# Side-chain replacements in a minibinder against a *Caenorhabditis brenneri* BTB domain-containing protein

The binder covered a largely helical surface at the C-terminal end of a BTB domain-containing protein from *Caenorhabditis brenneri*. There, hydrophobic side chains lay among charged ones, next to a short terminal tail. The binder itself was a 66-residue chain with three helices.

Target sequence: MFDFIERDGRSFFGHKQIVKLQSKMISDKDWIRVPKSITVEELCVFLQVTHGVRLQLTAKELKRTIEIASRFGFINTVRYCEQQLIKKDEQSKLKLTRKIKLAVKFKLERYLNHLIKQIKSPERLMRILKRLKIEKLSSESMKTFVGKYLELIDI

Starting binder sequence: MKDLRKEIMKLPAKDLIKIILKAGDKIDKFAKKLKKTGKKANPKKIFKKVKKFFIRKLKKELKKAK

This is the structural model for those sequences.
């Protein structure tokens, strides 16, 4: 059993094998203290997704679960939520730049590759790049943007 | 063209992003001049300018890498 100790001292339990296999950041400890910024409701959603419960999550819940999973190093949970974001993208009312900022922030490379297909001009790509913090882009994200630019200018 | 793409992708991605942004700034300045004069921007001409400027800056960066 692995304990997630929330801000009010209550313990929420995960399977030790599942938690330790999925997170590179989890050491030999059988517990972790959850930051106060994570609510009980958010922790419960995160734990259900991590343990294979296939909830119908809103884009807001998916974004928040990605944030939590990233903090704890649960790469497979991040990838699952990313796939759900891609699947639900047609239903999203968010502007493309906001989606790209999320993808860049959490290194969601599959989501970013999906989103950049919607960029149809080098001018739009340039304006999106201006709204990003270039120094915080991963090398892989930078290569994705460069590749798209070369495609848009027919190189 | 695929051979050129391979050579371009060998350059540091951060430098390529900076060149992309510089090309965008130049085209923005060009578009502002046309708007002030009432001239209509020809999308094909703008595309050629963007591509020409980008290739010129890339050649400079490729020379530095040698």
């Amino acid at each position: 059993m692995f304990d997630f100790i929330e801000r009010d001292g209550r313990s929420f339990f995960g399977h030790k094998q599942i938690v330790k296999l999925q997170s590179k950041m989890i050491s030999d400890k059988d517990w972790i203290r959850v930051p106060k910024s994570i609510t009980v409701e958010e922790l419960c959603v995160f734990l259900q997704v991590t343990h294979g419960v296939r909830l119908q999550l809103t884009a807001k819940e998916l974004k928040r679960t990605i944030e939590i999973a990233s903090r704890f190093g649960f790469i497979n949970t991040v990838r699952y939520c990313e796939q759900q974001l891609i699947k639900k993208d047609e239903q999203s009312k968010l502007k493309l730049t906001r989606k790209i900022k999320l993808a860049v922030k959490f290194k969601l490379e599959r989501y970013l590759n999906h989103l950049i297909k919607q960029i149809k001009s080098p001018e739009r790509l340039m304006r999106i790049l201006k709204r990003l913090k270039i120094e915080k882009l991963s090398s892989e994200s930078m290569k994705t943007f460069v590749g798209k630019y070369l495609e848009l200018i027919d190189i | 063209m695929k051979d050129l793409r391979k050579e371009i992708m060998k350059l540091p991605a951060k430098d390529l992003i900076k060149i992309i942004l510089k090309a965008g700034d130049k085209i923005d300045k060009f578009a502002k001049k046309l708007k002030k004069t009432g001239k209509k921007a020809n999308p094909k001409k703008i595309f050629k300018k963007v591509k020409k400027f980008f290739i010129r800056k890339l050649k400079k960066e490729l020379k530095k890498a040698k």

All structures and outcomes were computed predictions, and binding was never measured. Each candidate was built on and compared with the baseline, the best design up to that point. Residues numbered above 66 all belong to the target.

## R5H/I17M/K51R

Compared with the baseline, R5H/I17M/K51R produced equivalent predicted binding. In the binder's first helix, His5 kept the hydrogen bond to the target's Ile155 backbone. In the second, Met17 exchanged Leu129 and Val146 for Phe145, and in the third, Arg51 bonded to the backbone of Ile153 as well as Asp154. Each replacement thus retained much of its predecessor's role, and none was carried forward.

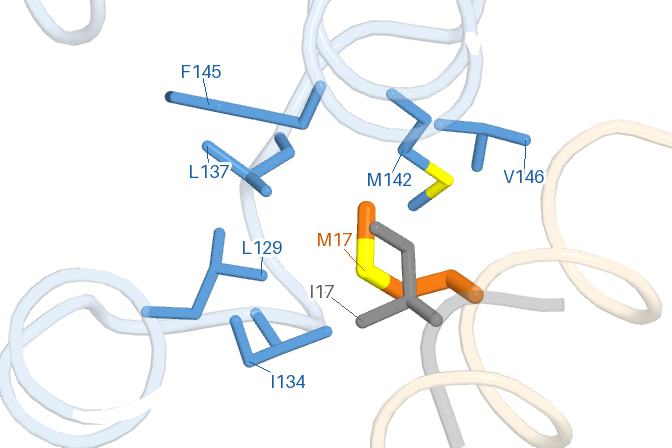
I17M near Leu129, Ile134, Met142 and Phe145, with the old side chain in gray, the new in orange and target residues in blue. Here and below, any dashes link polar atoms that lie close in one sampled model; the description keeps to bonds found in a majority of the models.

## A13E/I20W/F54L

After A13E/I20W/F54L, the binder showed a large predicted loss in affinity and could not be placed reliably. Ala13 had rested on Met142, Ile20 on Val146 and Tyr149, and Phe54 on Tyr149, Leu150, Ile153 and Ile155. Charge or bulk in the second helix may have disrupted these nonpolar contacts, but no single cause was isolated.

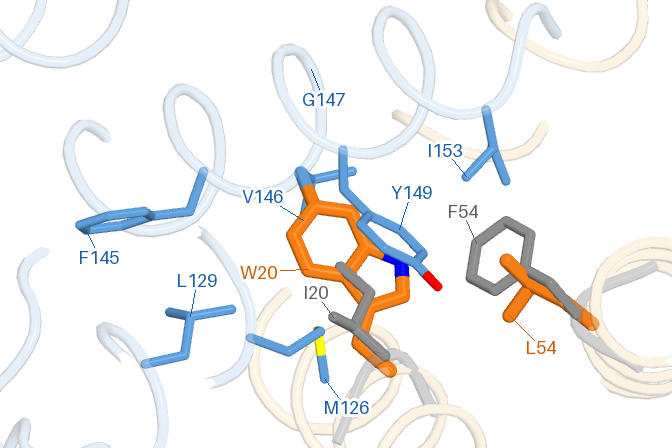
I20W and F54L near Val146, Tyr149 and Ile153.

## I55T

In the I55T variant, the modelled association was about as strong as in the baseline, which was retained. Both side chains only grazed Ile155 from the third helix, so this peripheral site apparently accepted a polar group on a similarly branched frame.

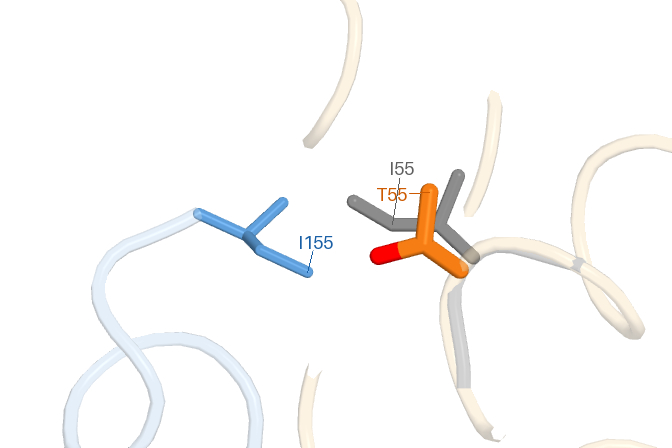
I55T beside Ile155.

## G24R/I55T

G24R/I55T was predicted to destabilize the complex severely, and no dependable binding arrangement emerged. Since I55T alone had been neutral, Arg24 was the likely cause. Gly24 had brought the second helix just within reach of Met126, probably leaving little room for a long, charged side chain.

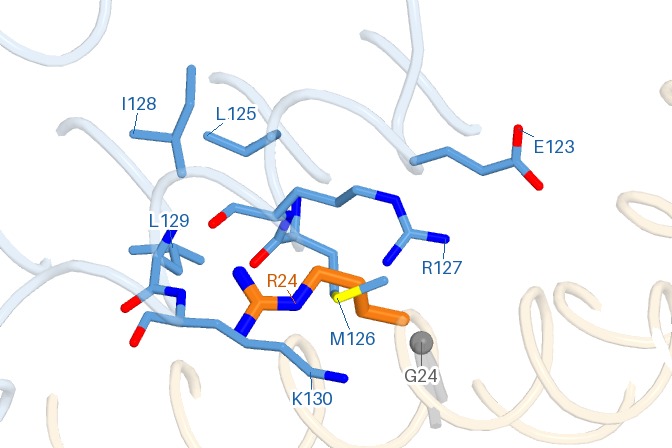
G24R laid onto the earlier design's pose, near Met126, Arg127 and Lys130.

## K14W

Against the target, K14W performed worse than the baseline in the prediction. Lys14, early in the second helix, had leaned on Met142. Trp14 also reached Ile134 and Glu135, but the binder's Leu21 lost Ile134, suggesting that the ring gained its contacts at the expense of existing packing.

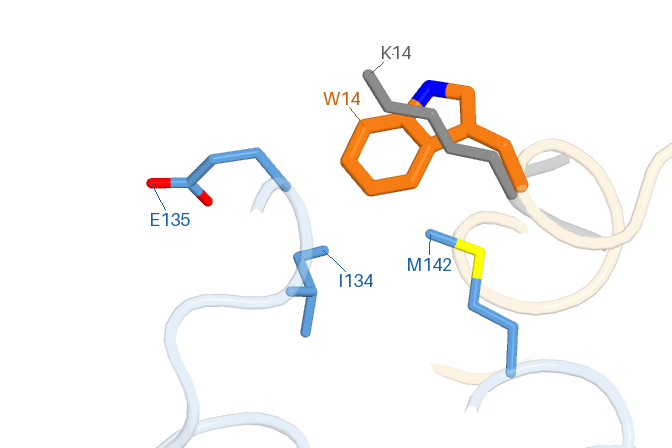
K14W near Ile134, Glu135 and Met142.

## F47L

F47L produced tighter predicted binding and became the baseline. The smaller side chain in the third helix met Pro122 instead of Ile153, while the binder's Arg5 lost contact with Leu150. These contacts did not readily explain the gain.

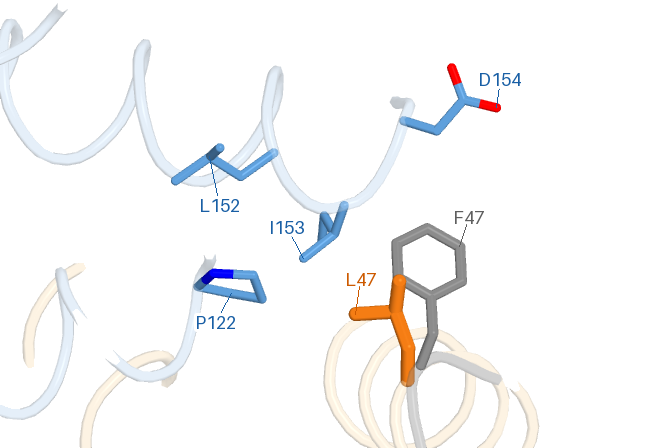
F47L near Pro122 and Ile153.

## R5T/V50L/K51D

After R5T/V50L/K51D, predicted affinity fell far below the baseline. Thr5 touched Leu150 but lacked the hydrogen bond to Ile155, Asp51 lacked the one to Asp154, and position 50 remained marginal to Tyr149. Losing both backbone bonds, and introducing a carboxylate near the acidic tail, plausibly accounted for the decline.

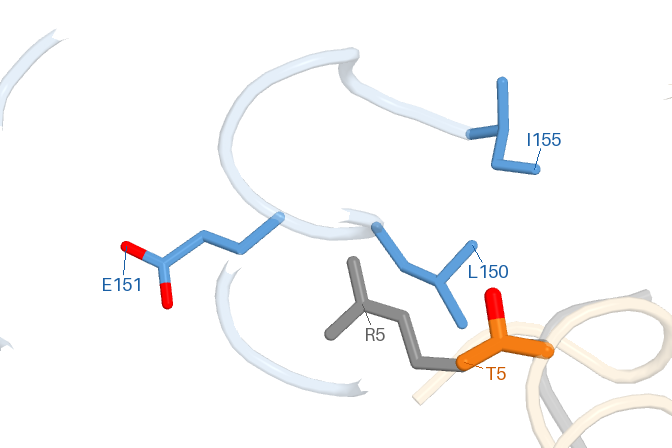
R5T near Leu150, Glu151 and Ile155.

## I8W/A13T/G24L

In the I8W/A13T/G24L variant, the modelled association was far weaker, with no trustworthy placement. The binder's Ile8 had contacted Leu150 and Ile155, Ala13 had met Met142, and Gly24 had approached Met126. All three grew larger, so crowding was plausible, although it could not be assigned to one site.

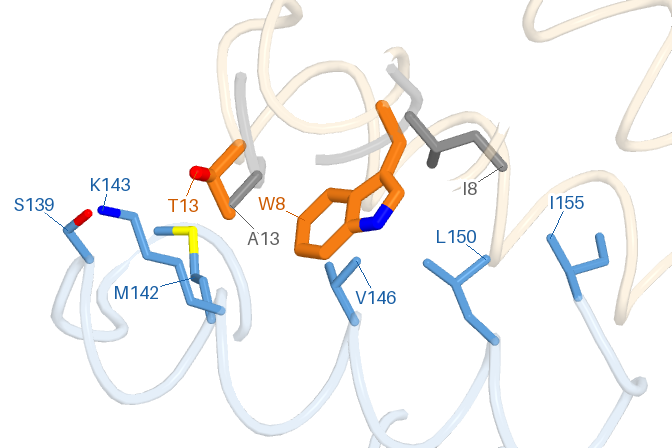
A13T and I8W near Met142, Lys143, Leu150 and Ile155.

## I17F/I20W

I17F/I20W was predicted to destabilize the complex greatly. Phe17 traded Ile134 and Val146 for Leu137, and Trp20 spread onto Leu125, Met126, Leu129 and Phe145. However, the binder's Asp25 lost its salt bridge to Lys130, and Lys51 its bond to Asp154. The two rings may have shifted the binder out of register.

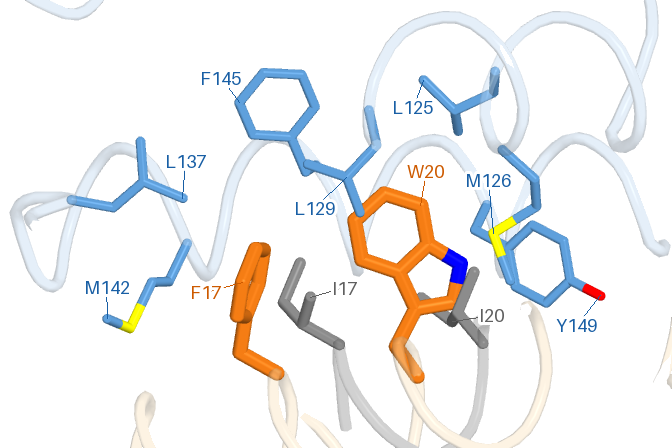
I17F and I20W near Met126, Leu129, Met142 and Tyr149.

## I55A

I55A performed worse than the baseline in the prediction. Ile55 had by now settled against Ile155, whereas alanine made no lasting contact, and the binder's Lys51 exchanged its Asp154 bond for contact with Ile153. Given the tolerance of threonine, some branched bulk here seemed to help seat the tail.

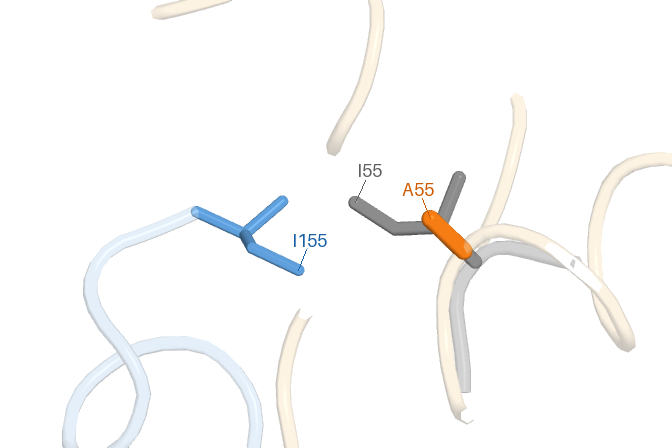
I55A beside Ile155.

## G24L/F54W/I55D

G24L/F54W/I55D produced far looser predicted binding, without a credible bound structure. It added bulk facing Met126, enlarged the ring beside Tyr149 and Leu150, and put an acid where isoleucine had met Ile155. Any of these could have contributed.

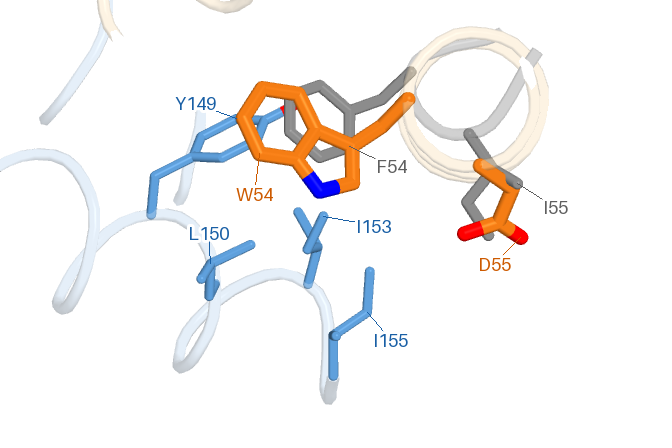
F54W and I55D near Tyr149, Leu150, Ile153 and Ile155.

## M1S/L47K

After M1S/L47K, the binder showed a predicted gain in affinity, and both replacements entered the baseline. The N-terminal Ser1 brushed Ile155, where methionine had made no persistent contact. Lys47 left Pro122, lay along Ile153 and formed a salt bridge with Asp154, while the binder's Val50 and Lys51 also gained Ile153. Lysine's nonpolar stem and charged tip suited this pair of neighbours, although its contribution was not isolated.

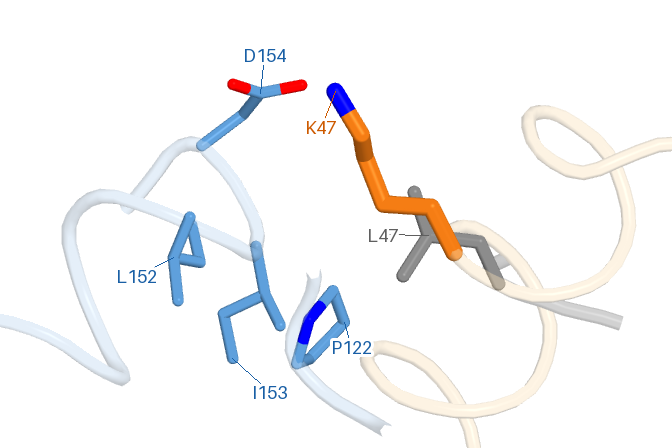
L47K near Pro122, Ile153 and Asp154.

## S1D/F54W

In the S1D/F54W variant, the modelled association was much weaker. Asp1 hovered near the acidic tail, and Trp54 kept the phenylalanine's contacts except Ile155. The binder's Ile46 lost Glu123, and Val50 lost Pro122 and Ile153. Charge repulsion or displacement of the third helix could have been responsible.

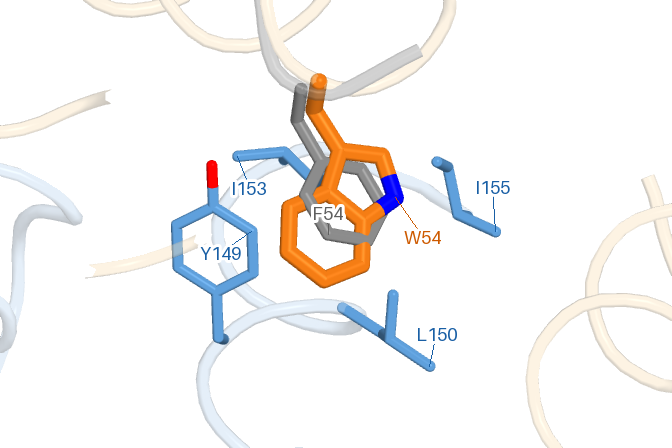
F54W near Tyr149, Leu150, Ile153 and Ile155.

## D25Q/F54N

D25Q/F54N was predicted to destabilize the complex markedly. Gln25 gave up the salt bridge to Lys130. Asn54 hydrogen-bonded to Tyr149 and kept Ile153 but left Leu150 and Ile155, and the binder's Lys47 lost its salt bridge. The new hydrogen bond apparently could not compensate.

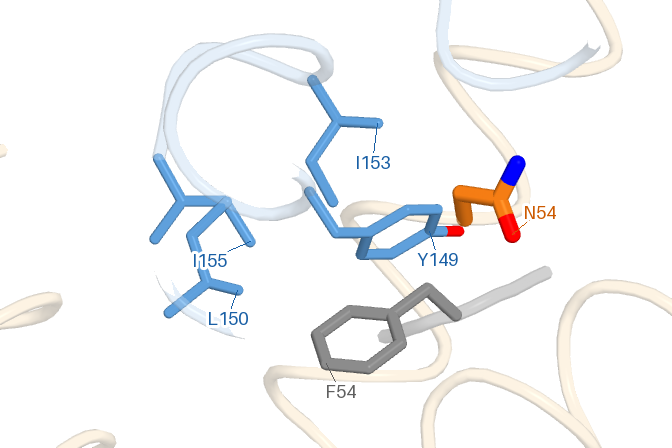
F54N near Tyr149, Leu150, Ile153 and Ile155.

## I20A/I55V

I20A/I55V performed far worse than the baseline in the prediction. Val55 met Ile155 more fully than its predecessor, but Ala20 kept only Tyr149, and the binder's Met9 also lost Val146. Inadequate cover of Val146 was a likely, though unisolated, cause.

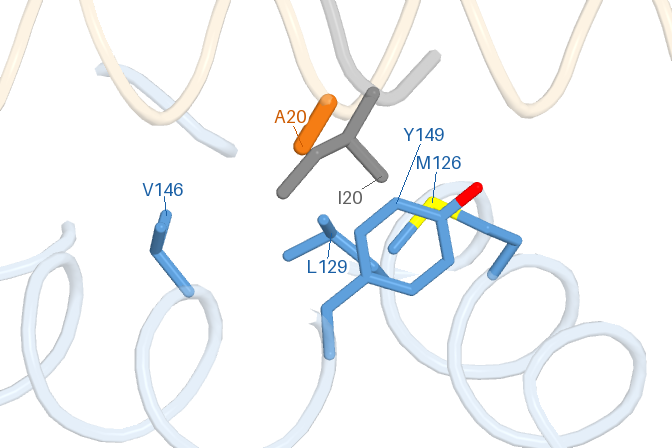
I20A near Val146 and Tyr149.

## L4N/R5N/D25N

L4N/R5N/D25N produced looser predicted binding. Asn4 largely withdrew from Ile155, Asn5 kept Leu150 but lost the backbone bond to Ile155, and Asn25 reduced the Lys130 salt bridge to a hydrogen bond. The short, neutral amides seemed to weaken both edges of the interface.

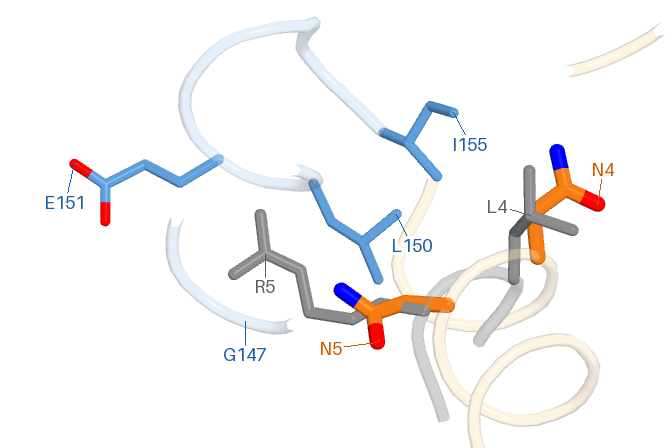
R5N and L4N near Leu150, Glu151 and Ile155.

## I17M/I20V/F54A

After I17M/I20V/F54A, the binder showed a predicted gain in affinity, and all three replacements were carried forward. Met17 kept Leu129, Ile134 and Met142 but left Val146, Val20 still covered Val146 and Tyr149, and Ala54 only skimmed Ile153 and Ile155. The binder's Met9 and Leu11 gained backbone hydrogen bonds with Lys143, while the first helix released Leu150. Reduced bulk may have let the binder settle differently, and the ring at position 54 was dispensable in this combination.

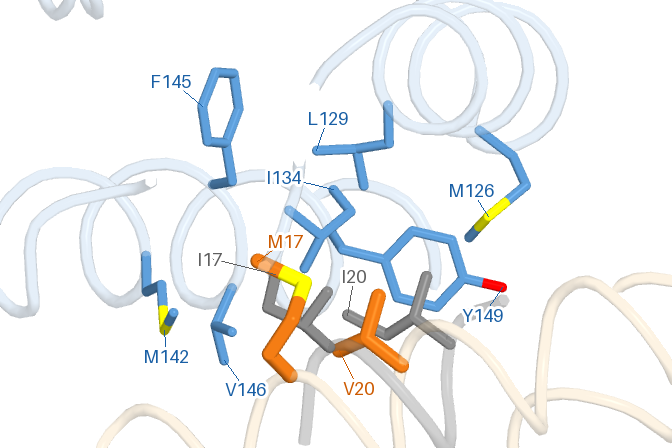
I17M and I20V near Leu129, Ile134, Met142, Val146 and Tyr149.

## D28E

In the D28E variant, the modelled association was about as strong as in the baseline, which was retained. Both acids bridged from the second helix to Lys130, suggesting that side-chain length mattered little here.

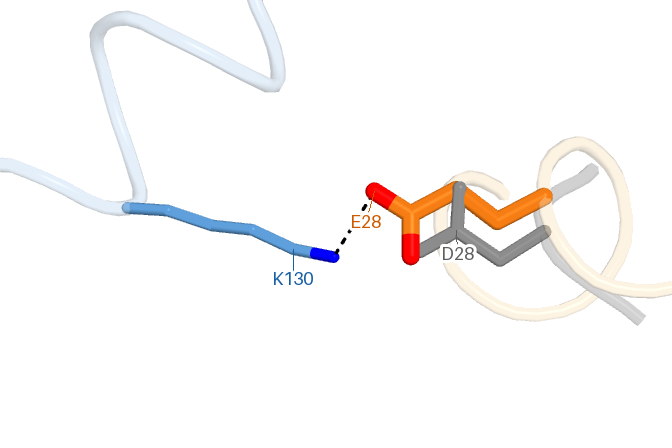
D28E beside Lys130.

## The final design and the preferences of the target

The best design overall carried M1S/I17M/I20V/F47K/F54A. It was predicted to bind far better than the starting design, with a confidently modelled interface.

Final binder sequence: SKDLRKEIMKLPAKDLMKIVLKAGDKIDKFAKKLKKTGKKANPKKIKKKVKKFAIRKLKKELKKAK

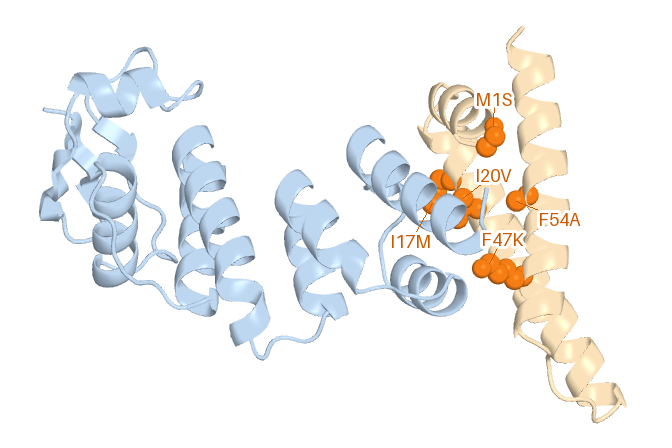
The final complex, with the target in pale blue, the binder in pale orange and side chains differing from the start as orange spheres.

The predictions favored a nonpolar centre of moderate bulk. Binder positions 9, 13, 16, 17, 20 and 21 covered the target's Leu129, Ile134, Met142, Val146 and Tyr149, with methionine or isoleucine suiting position 17, and valine or isoleucine position 20. Small residues were favored at 13 and 24, a branched one at 55, and alanine at 54 when combined with Met17 and Val20.

Around this centre, the favored binder offered backbone hydrogen bonds to Lys143, acids at 25 and 28 toward Lys130, lysine at 47 for Asp154, and donors such as Arg5 and Lys51 for the backbone of the tail. The predictions argued against tryptophan at 14 and, on evidence from combined replacements, against added aromatic bulk at 8, 17, 20 or 54, larger residues at 24, alanine at 20, and acids near the target's C-terminus.